Q: The target is the phenylacetic acid degradation protein from Candidatus Rokubacteria bacterium. Its sequence, possibly one domain of the whole, is: MKDDSAAIRRAAIERWLATAAFNAYFRFRVGALGEGTCTLEVPFHEEFLRPGDVVSGPVFMAAADAATWLAIASLRGTEEAWVTVDLKTAFLRPALREPFTCTGRLLKVGRQLIYAVAECVREDGTLLSHHTVTYARAAPGQ
The starting design, a 65-residue minibinder, is: SDDDYVYYNFFDVMILLLKAEKANGDFFGDSSMSSLIDKLYKVSKEEFKKLQKMSPKEILEFLQS

Structure prediction before any mutation:
Amino acid sequence: MKDDSAAIRRAAIERWLATAAFNAYFRFRVGALGEGTCTLEVPFHEEFLRPGDVVSGPVFMAAADAATWLAIASLRGTEEAWVTVDLKTAFLRPALREPFTCTGRLLKVGRQLIYAVAECVREDGTLLSHHTVTYARAAPGQ
Amino acid sequence: SDDDYVYYNFFDVMILLLKAEKANGDFFGDSSMSSLIDKLYKVSKEEFKKLQKMSPKEILEFLQS
């Protein structure tokens, strides 16, 4: 019973991400998925580079917002409307021509507000960026 | 209304910034990135749709104006 619900939730999350218009551009994939956590795999693509041959900052910020939103979905499903009302980023080290992962984790799940953090790391475990993300519950039909 | 673009506006904003930075001869710094994001959240819905159809160079020129 519990295993069936988790598999259904994961399938819904993967479908949501696969059909999200923004993800045609970023091509994030779901990695690890827990209760209130989601790790996204961020592929490398030439379009992500900025001058200086490093991955552009907006890729990290998009990954952080997606990972934390899917962390919400891991608890609440994909039907609830949660909107990003704040996202802060510390860029700590550059990503070169390389993939990385972004793990979102919910720190507080309230009725109207959710507070989360996200971290982008390269394959060797080096921390690339840290994010705080705040979500507010949107009115139905929004 | 404001609710029309809550979630997708963030990702659309990121794509616009990514394109503009690629056209820029130098990268945007953290403080410049914040102010550019603020600028994009202040454009009208119609202007935002126009930006989404512009070339990277045109988006950069808008952000620098």
């Amino acid at each position: 019973m519990k295993d069936d619900s988790a598999a259904i939730r994961r399938a819904a999350i993967e479908r949501w991400l696969a059909t999200a218009a923004f993800n045609a551009y970023f091509r994030f994939r779901v990695g690890a998925l827990g209760e209130g956590t989601c790790t996204l795999e961020v592929p490398f693509h030439e379009e992500f580079l900025r001058p200086g041959d490093v991955v552009s900052g907006p890729v990290f910020m998009a990954a952080a917002d997606a990972a934390t939103w899917l962390a919400i979905a891991s608890l609440r499903g994909t039907e609830e409307a949660w909107v990003t009302v704040d996202l802060k980023t510390a860029f700590l080290r550059p990503a070169l021509r390389e993939p990385f992962t972004c793990t979102g984790r919910l720190l507080k799940v309230g009725r109207q507000l959710i507070y989360a953090v996200a971290e982008c790391v390269r394959e060797d475990g080096t921390l690339l960026s840290h994010h705080t993300v705040t979500y507010a519950r949107a009115a139905p039909g929004q | 209304s404001d609710d029309d673009y809550v979630y997708y506006n963030f990702f659309d904003v990121m794509i616009l910034l990514l394109k503009a930075e690629k056209a820029n001869g130098d990268f945007f710094g953290d403080s410049s990135m914040s102010s550019l994001i603020d600028k994009l959240y202040k454009v009208s819905k119609e202007e935002f749709k126009k930006l989404q159809k512009m070339s990277p160079k045109e988006i950069l020129e808008f952000l620098q104006s």
Structures and binding effects here are all computed, inferred from models rather than observed. Trial 1 combines V6H, in the loop before helix 1, with F11V and E21A, both in helix 1. Good idea or bad idea for binding?

A: Neither, really. Predicted binding holds steady, so the current lead remains the starting design. Phe11 rests against the target's Phe22, Ala62, Asp65 and Ala66; Val11 keeps only Phe22 and Ala62. Glu21 forms a salt bridge with the target's Arg50 and a hydrogen bond to Ser56, and Ala21 loses both. Position 6 has no steady contact either way. Elsewhere, the binder's Ile15 gains Phe22 and Leu18 gains Val59, which may offset the losses.

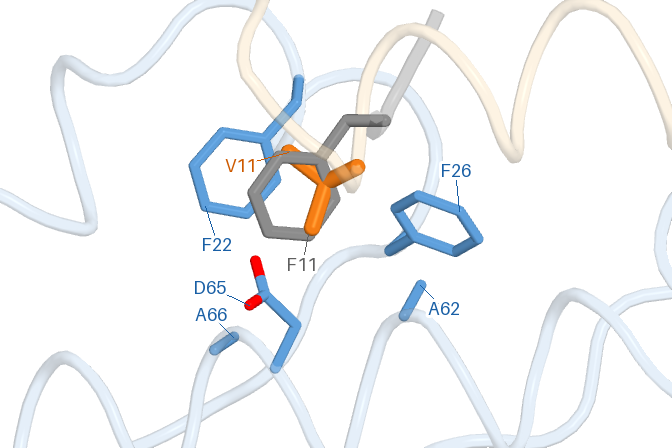
F11V in close-up, with the old side chain gray, the new one orange, and target residues including Phe22, Ala62 and Asp65 in blue. In every panel, a dashed line is a polar contact in that particular model; the discussion ignores those that don't recur across predictions.

Q: Trial 2 takes F27L and D30G, in the loop between the helices, plus Y41S in helix 2. Does this variant gain or lose affinity compared with the current lead?

A: Neither; affinity is predicted to be conserved, and the lead stays as it was. Phe27 lies against the target's Arg50 and Asp30 against Phe91, and both contacts vanish with Leu27 and Gly30. Position 41 has no steady contact before or after. The likely inference is that these loop contacts, at least in the starting design, contribute little.

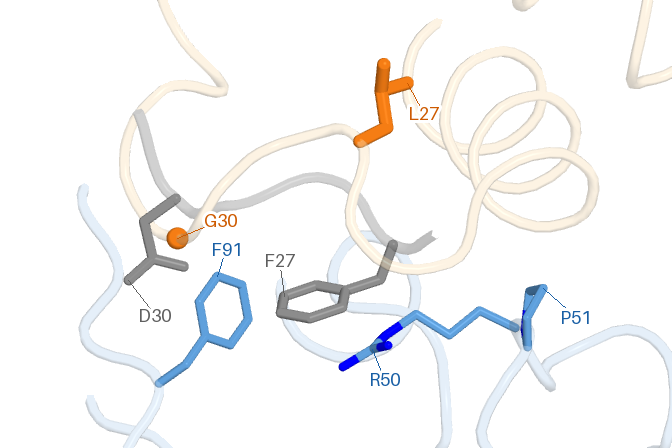
Close-up of F27L and D30G beside the target's Arg50, Pro51 and Phe91.

Q: I'm deciding whether to order the trial 3 variant: Y7S in the first loop, E21M in helix 1 and D26N in the loop after it. Is it predicted to bind better or worse than the current lead?

A: Neither, it's predicted to be about the same, and nothing is carried forward. Met21 gives up the salt bridge with Arg50 and the hydrogen bond to Ser56, but rests against the target's Pro58 instead. That greasy contact may make up for the lost charge pairing. Tyr7 only grazes Thr84, and Ser7 loses even that. Position 26 has no steady contact in either form, while the unchanged Phe27 drifts off Arg50.

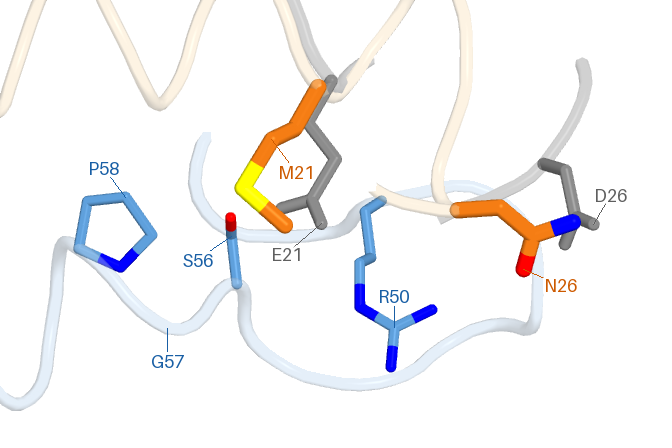
Close-up of E21M and D26N, with the target's Arg50, Ser56, Gly57 and Pro58.

Q: Trial 4 brings Y7F, K19R in helix 1 and D26F. Would you expect it to loosen this binder's hold on the target?

A: No, the hold is predicted to be unchanged, and the lead stays put. Yet the contacts shift considerably. Phe7, lacking tyrosine's hydroxyl, settles among the target's Trp16, Phe22, Asp65, Ala66 and Trp69, where Tyr7 merely grazes Thr84. Arg19 lightly meets Tyr25, and Phe26 lightly meets Arg50, while the binder's Phe27 loses Arg50. The contacts don't explain why so much new aromatic surface brings no predicted gain.

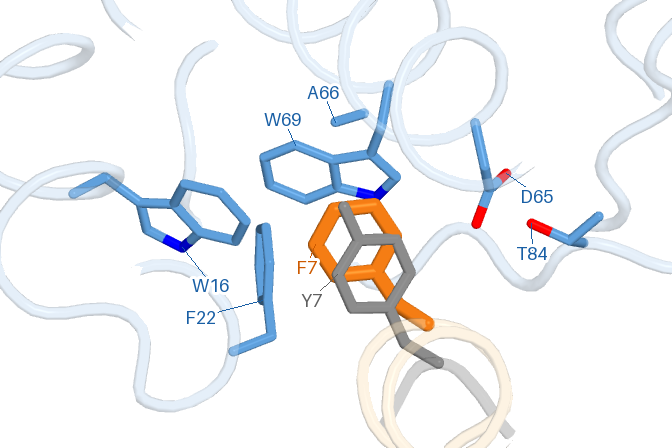
Close-up of Y7F, with target residues including Trp16, Phe22, Trp69 and Thr84.

Q: Trial 5 pairs F10I and K22E, both in helix 1, with G25Q in the following loop. Good idea or bad idea?

A: Bad idea; binding is predicted to drop, and the lead is kept. Phe10 sits against the target's Met61, Asp65 and Leu87. Lys22 uses its side chain to hydrogen-bond to the backbone of Leu49, and Gly25 lightly meets Pro51. The model can't place the variant reliably, so its new contacts are unknown. One plausible factor is the loss of Lys22's positive charge near the target's acidic Glu46 and Glu47, but no substitution is tested alone.

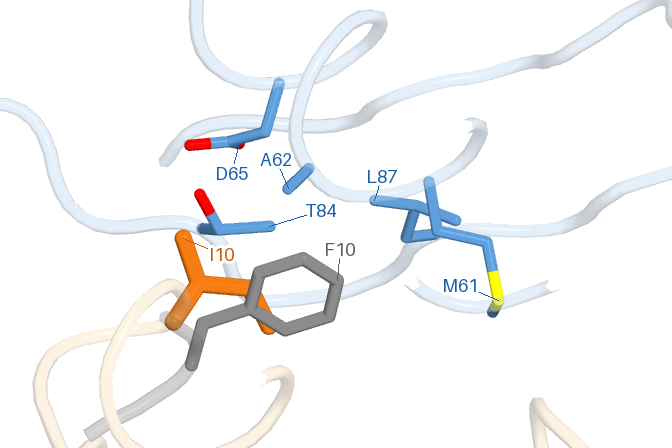
Close-up of F10I, with target residues including Met61, Asp65 and Leu87.

Q: Trial 6 is Y7K, F11R and L18Y, the last two in helix 1. Does it gain or lose affinity against the current lead?

A: Neither; affinity is predicted to hold, so the lead doesn't change. Arg11 keeps Phe22, Asp65 and Ala66 and adds a salt bridge with Asp65, a natural pairing of opposite charges. Leu18 touches the target's Tyr25, Ser56 and Pro58. Tyr18 gives up Tyr25 but reaches Phe26, Phe48 and Val59, and its side chain hydrogen-bonds to the backbone of Glu47. Lys7 has no steady contact, and Lys22 loses its hydrogen bond to Leu49's backbone. The contacts don't show why the richer interface earns nothing.

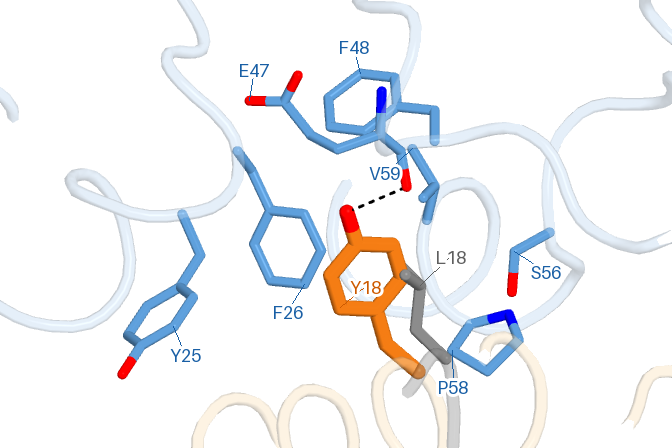
Close-up of L18Y, with target residues including Tyr25, Phe26, Glu47 and Pro58.

Q: I'm deciding whether to order trial 7, which joins D3Y near the start of the chain to L17R in helix 1. Is it predicted to be better or worse than the current lead?

A: Worse; predicted binding drops, and neither substitution is kept. Leu17 rests against the target's Pro58, while Asp3 has no steady contact. The variant's placement is too uncertain to read new contacts from. A charged arginine is probably a poor replacement for a greasy side chain facing proline, though D3Y came along and can't be ruled out.

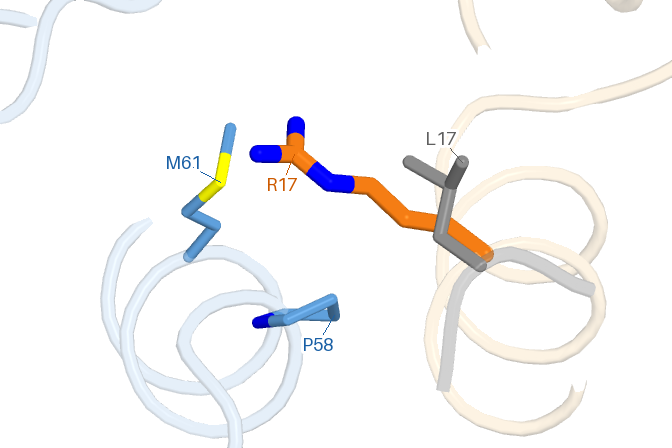
Close-up of L17R beside the target's Pro58 and Met61.

Q: Trial 8 joins Y7N to L18I. Would you expect it to loosen the hold on the target?

A: No, it is predicted to tighten it, and by a large margin. Both substitutions are carried forward into a new current lead. Ile18 keeps Leu18's contacts with Tyr25, Ser56 and Pro58 and adds the target's Phe26 and Val59. Asn7 loses Tyr7's faint touch on Thr84, and the binder's Phe27 lets go of Arg50. Isoleucine's branched shape may suit this greasy spot, but Tyr18 reached Phe26 and Val59 without a gain, so contacts alone don't explain the jump. Nor is Y7N's share known.

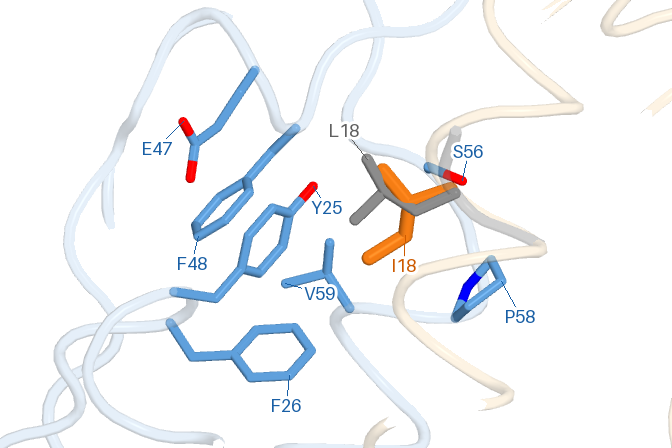
Close-up of L18I, with target residues including Tyr25, Phe26, Pro58 and Val59.

Q: Trial 9 puts Y5W, in the first loop, together with I15V and K22F in helix 1. Good idea or bad idea?

A: Bad idea; binding is predicted to fall far below the current lead, which stays. In that lead, Lys22's side chain hydrogen-bonds to the backbone of the target's Glu46, Glu47 and Leu49 and lies along Glu47. Phe22 on the binder keeps only the contact with Glu47. Losing lysine's charge and hydrogen bonds beside these acidic residues is a plausible cause. Val15 still meets Tyr25 and Phe26, and position 5 touches nothing steadily. Glu21's salt bridge with Arg50 and Met33's contact with Met61 also disappear.

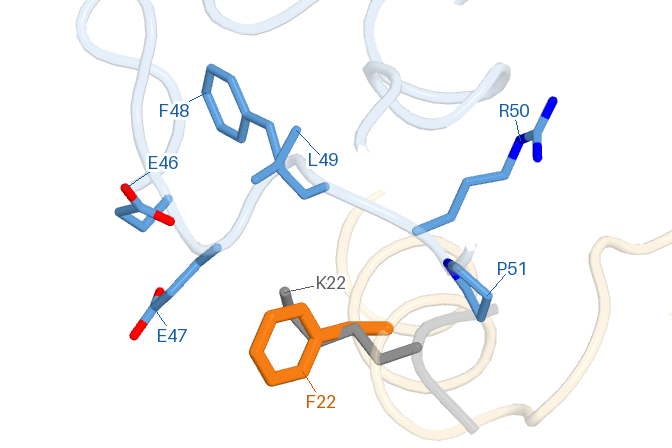
Close-up of K22F, with target residues including Glu46, Glu47 and Leu49.

Q: Trial 10 is F10E and K22V in helix 1 with M33Q in helix 2. Does affinity go up or down against the current lead?

A: It is predicted to lose a great deal of affinity, and the lead stands. Phe10 sits against Met61, Asp65 and Leu87; Lys22 holds the backbone around Glu46 to Leu49; Met33 rests on the target's Pro58 and Met61. The model finds no dependable placement for the variant. Glu10 would bring negative charge towards Asp65, which may repel it, but the other two substitutions could matter as much.

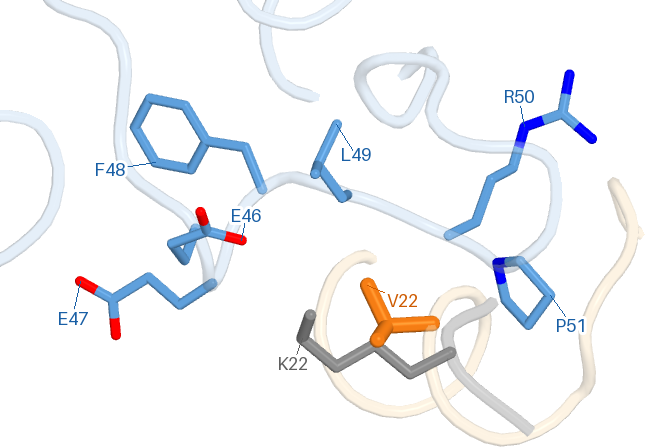
Close-up of K22V, with target residues including Glu46, Glu47 and Leu49.

Q: I'm deciding whether to order trial 11: F11P and V13I in helix 1, plus F27L in the loop. Is it predicted to be better or worse than the current lead?

A: Better; predicted binding improves, and all three substitutions join the lead. Phe11 touches Phe22, Phe26, Ala62, Asp65 and Ala66, while the smaller Pro11 keeps only Phe22. Positions 13 and 27 have no steady contact before or after. Elsewhere, the binder's Phe10 gains Thr84 and Ile15 gains Phe22. Those gains may help, but the contacts don't reveal which substitution matters.

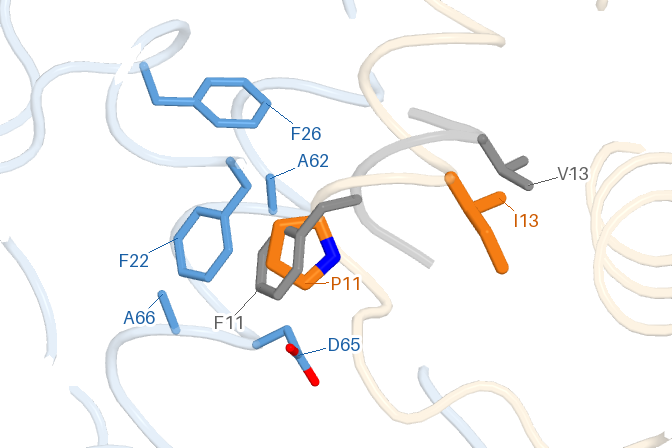
Close-up of F11P and V13I, with target residues including Phe22, Phe26 and Ala62.

Q: Trial 12 pairs E21N with M33R. Would you expect it to loosen the binder's hold?

A: Yes, it is predicted to loosen it severely, so the lead is unchanged. Asn21 keeps the hydrogen bond to Ser56 but loses the salt bridge and contact with Arg50. Arg33 loses Met33's contacts with Pro58 and Met61, although the binder's Phe28 picks up Met61. A charged side chain probably suits that greasy surface poorly, but the two effects can't be separated.

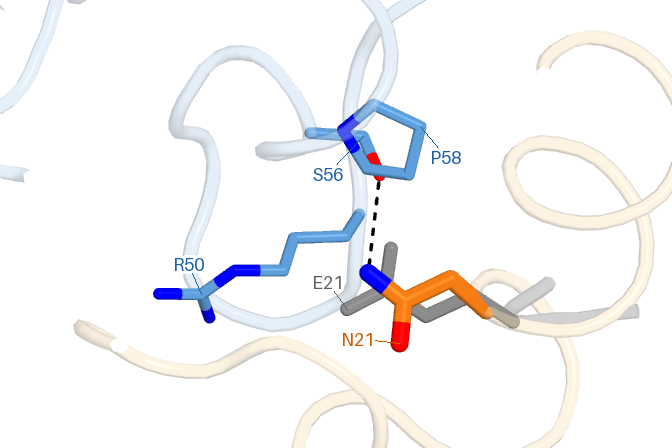
Close-up of E21N beside the target's Arg50, Ser56 and Pro58.

Q: Trial 13 combines Y8I in the first loop with L17H and E21L in helix 1. Good idea or bad idea?

A: Bad idea; binding is predicted to drop far below the current lead, which is retained. Tyr8 lies against the target's Val83, Leu17 against Pro58, and Glu21 pairs with Arg50 and Ser56. The variant can't be placed with confidence, so what replaces these contacts is unclear. Polar histidine may suit Pro58 less well than leucine, but the other substitutions share the suspicion.

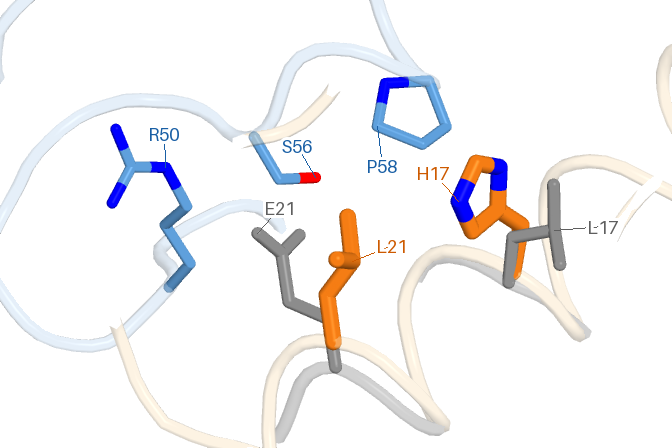
Close-up of L17H and E21L beside the target's Arg50, Ser56 and Pro58.

Q: Trial 14 is Y8E, I15V and L17Q. Does it gain or lose affinity against the current lead?

A: It is predicted to lose affinity heavily, and the lead remains. Oddly, the substituted residues keep their partners: Glu8 still meets Val83, Val15 still meets Phe22, Tyr25 and Phe26, and Gln17 still meets Pro58. The losses lie elsewhere: Phe10 leaves Thr84, Ile18 leaves Ser56, and Glu21 loses its salt bridge with Arg50. Polar glutamine against Pro58 may be part of the cause, but the contacts don't fully account for the size of the fall.

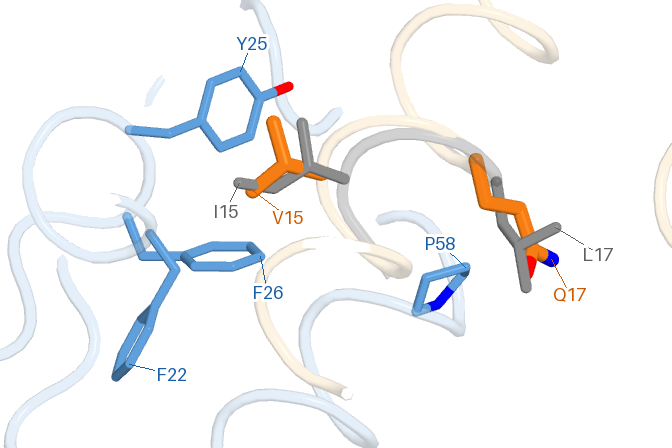
Close-up of I15V and L17Q, with the target's Phe22, Tyr25, Phe26 and Pro58.

Q: I'm deciding whether to order trial 15, with V6S and N9S in the first loop and G25P in the loop after helix 1. Is it predicted to be better or worse than the current lead?

A: Better; binding is predicted to improve, and all three substitutions are carried forward. Position 25 keeps its own backbone hydrogen bond to the target's Arg50, and Pro25 also rests against Pro51. That added greasy contact may help. Ser6 gives up Val6's contact with Val83, while Ser9 lightly meets Phe22. No substitution is isolated.

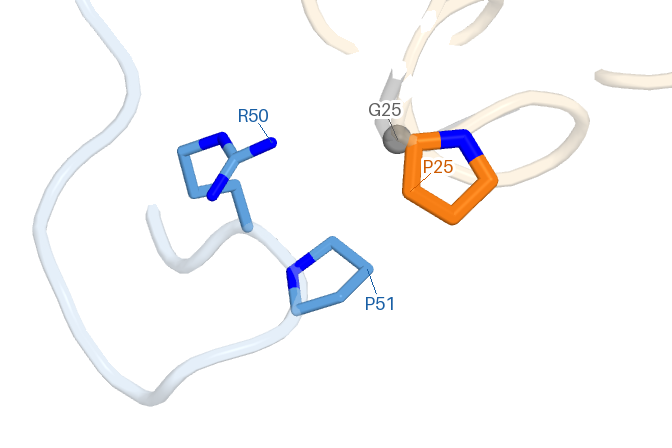
Close-up of G25P beside the target's Arg50 and Pro51.

Q: Trial 16 takes M14K and E21S in helix 1 with Y41L in helix 2. Would you expect it to loosen the hold?

A: Yes, it is predicted to loosen it greatly, and the lead stays. Met14 nestles against the target's Pro58, Met61 and Ala62, Glu21 pairs with Arg50 and Ser56, and Tyr41 grazes Thr84. The variant has no reliable placement. Lysine's charge is probably unwelcome in Met14's greasy setting, though E21S and Y41L may contribute.

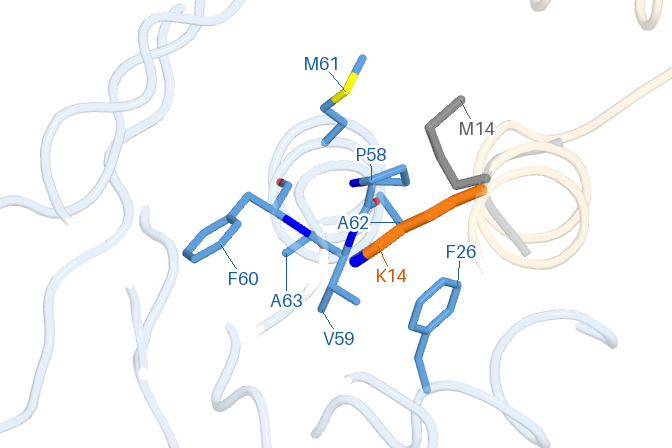
Close-up of M14K, the variant laid onto the earlier design's pose, with target residues including Pro58, Met61 and Ala62.

Q: Which design ends up best?

A: The one from trial 15, carrying V6S, Y7N, N9S, F11P, V13I, L18I, G25P and F27L. It is predicted to bind far better than the starting design. Its sequence is: SDDDYSNYSFPDIMILLIKAEKANPDLFGDSSMSSLIDKLYKVSKEEFKKLQKMSPKEILEFLQS

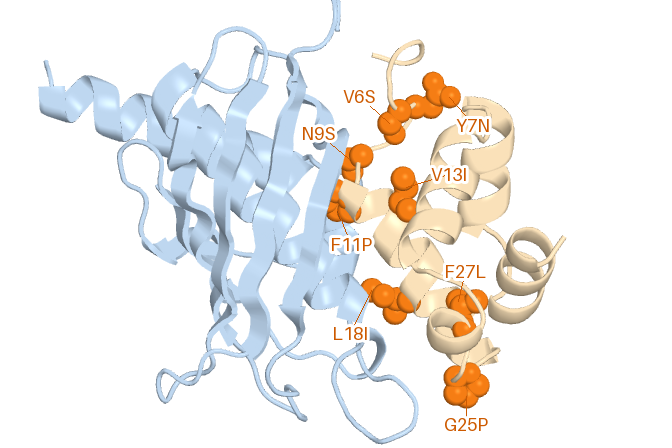
The whole final complex, with the target pale blue, the binder pale orange and the side chains that differ from the start shown as orange spheres.

Q: So what does this target want from a binder?

A: The predictions favor a greasy face on helix 1, set against the target's Phe22, Tyr25, Phe26, Pro58, Met61 and Ala62. Leucine at 17 has the most consistent support: arginine, histidine and glutamine all accompany losses. Phenylalanine at 10 and methionine at 14 and 33 also look worth keeping, since every replacement tried falls, though always in company. Isoleucine is favored at 18, where tyrosine merely holds level. Keep isoleucine at 15 too, with more doubt: valine preserves the contacts, yet appears only in losing combinations.

Lysine at 22 suits the backbone around the target's Glu46 to Leu49. Glutamate, phenylalanine and valine there all accompany losses, never alone. Glutamate at 21 pairs sensibly with Arg50, but alanine and methionine are tolerated in the starting design, so its importance is unsettled. Proline at 25 is a reasonable choice beside Pro51, though its own effect isn't isolated. Position 11 is forgiving: valine and arginine hold level, and proline sits in an improved combination.

Above all, avoid charged or polar side chains at 10, 14, 17 and 33, and avoid giving up the positive charge at 22. And don't judge by contacts alone: phenylalanine at 7 and tyrosine at 18 both gain partners without any predicted gain in binding.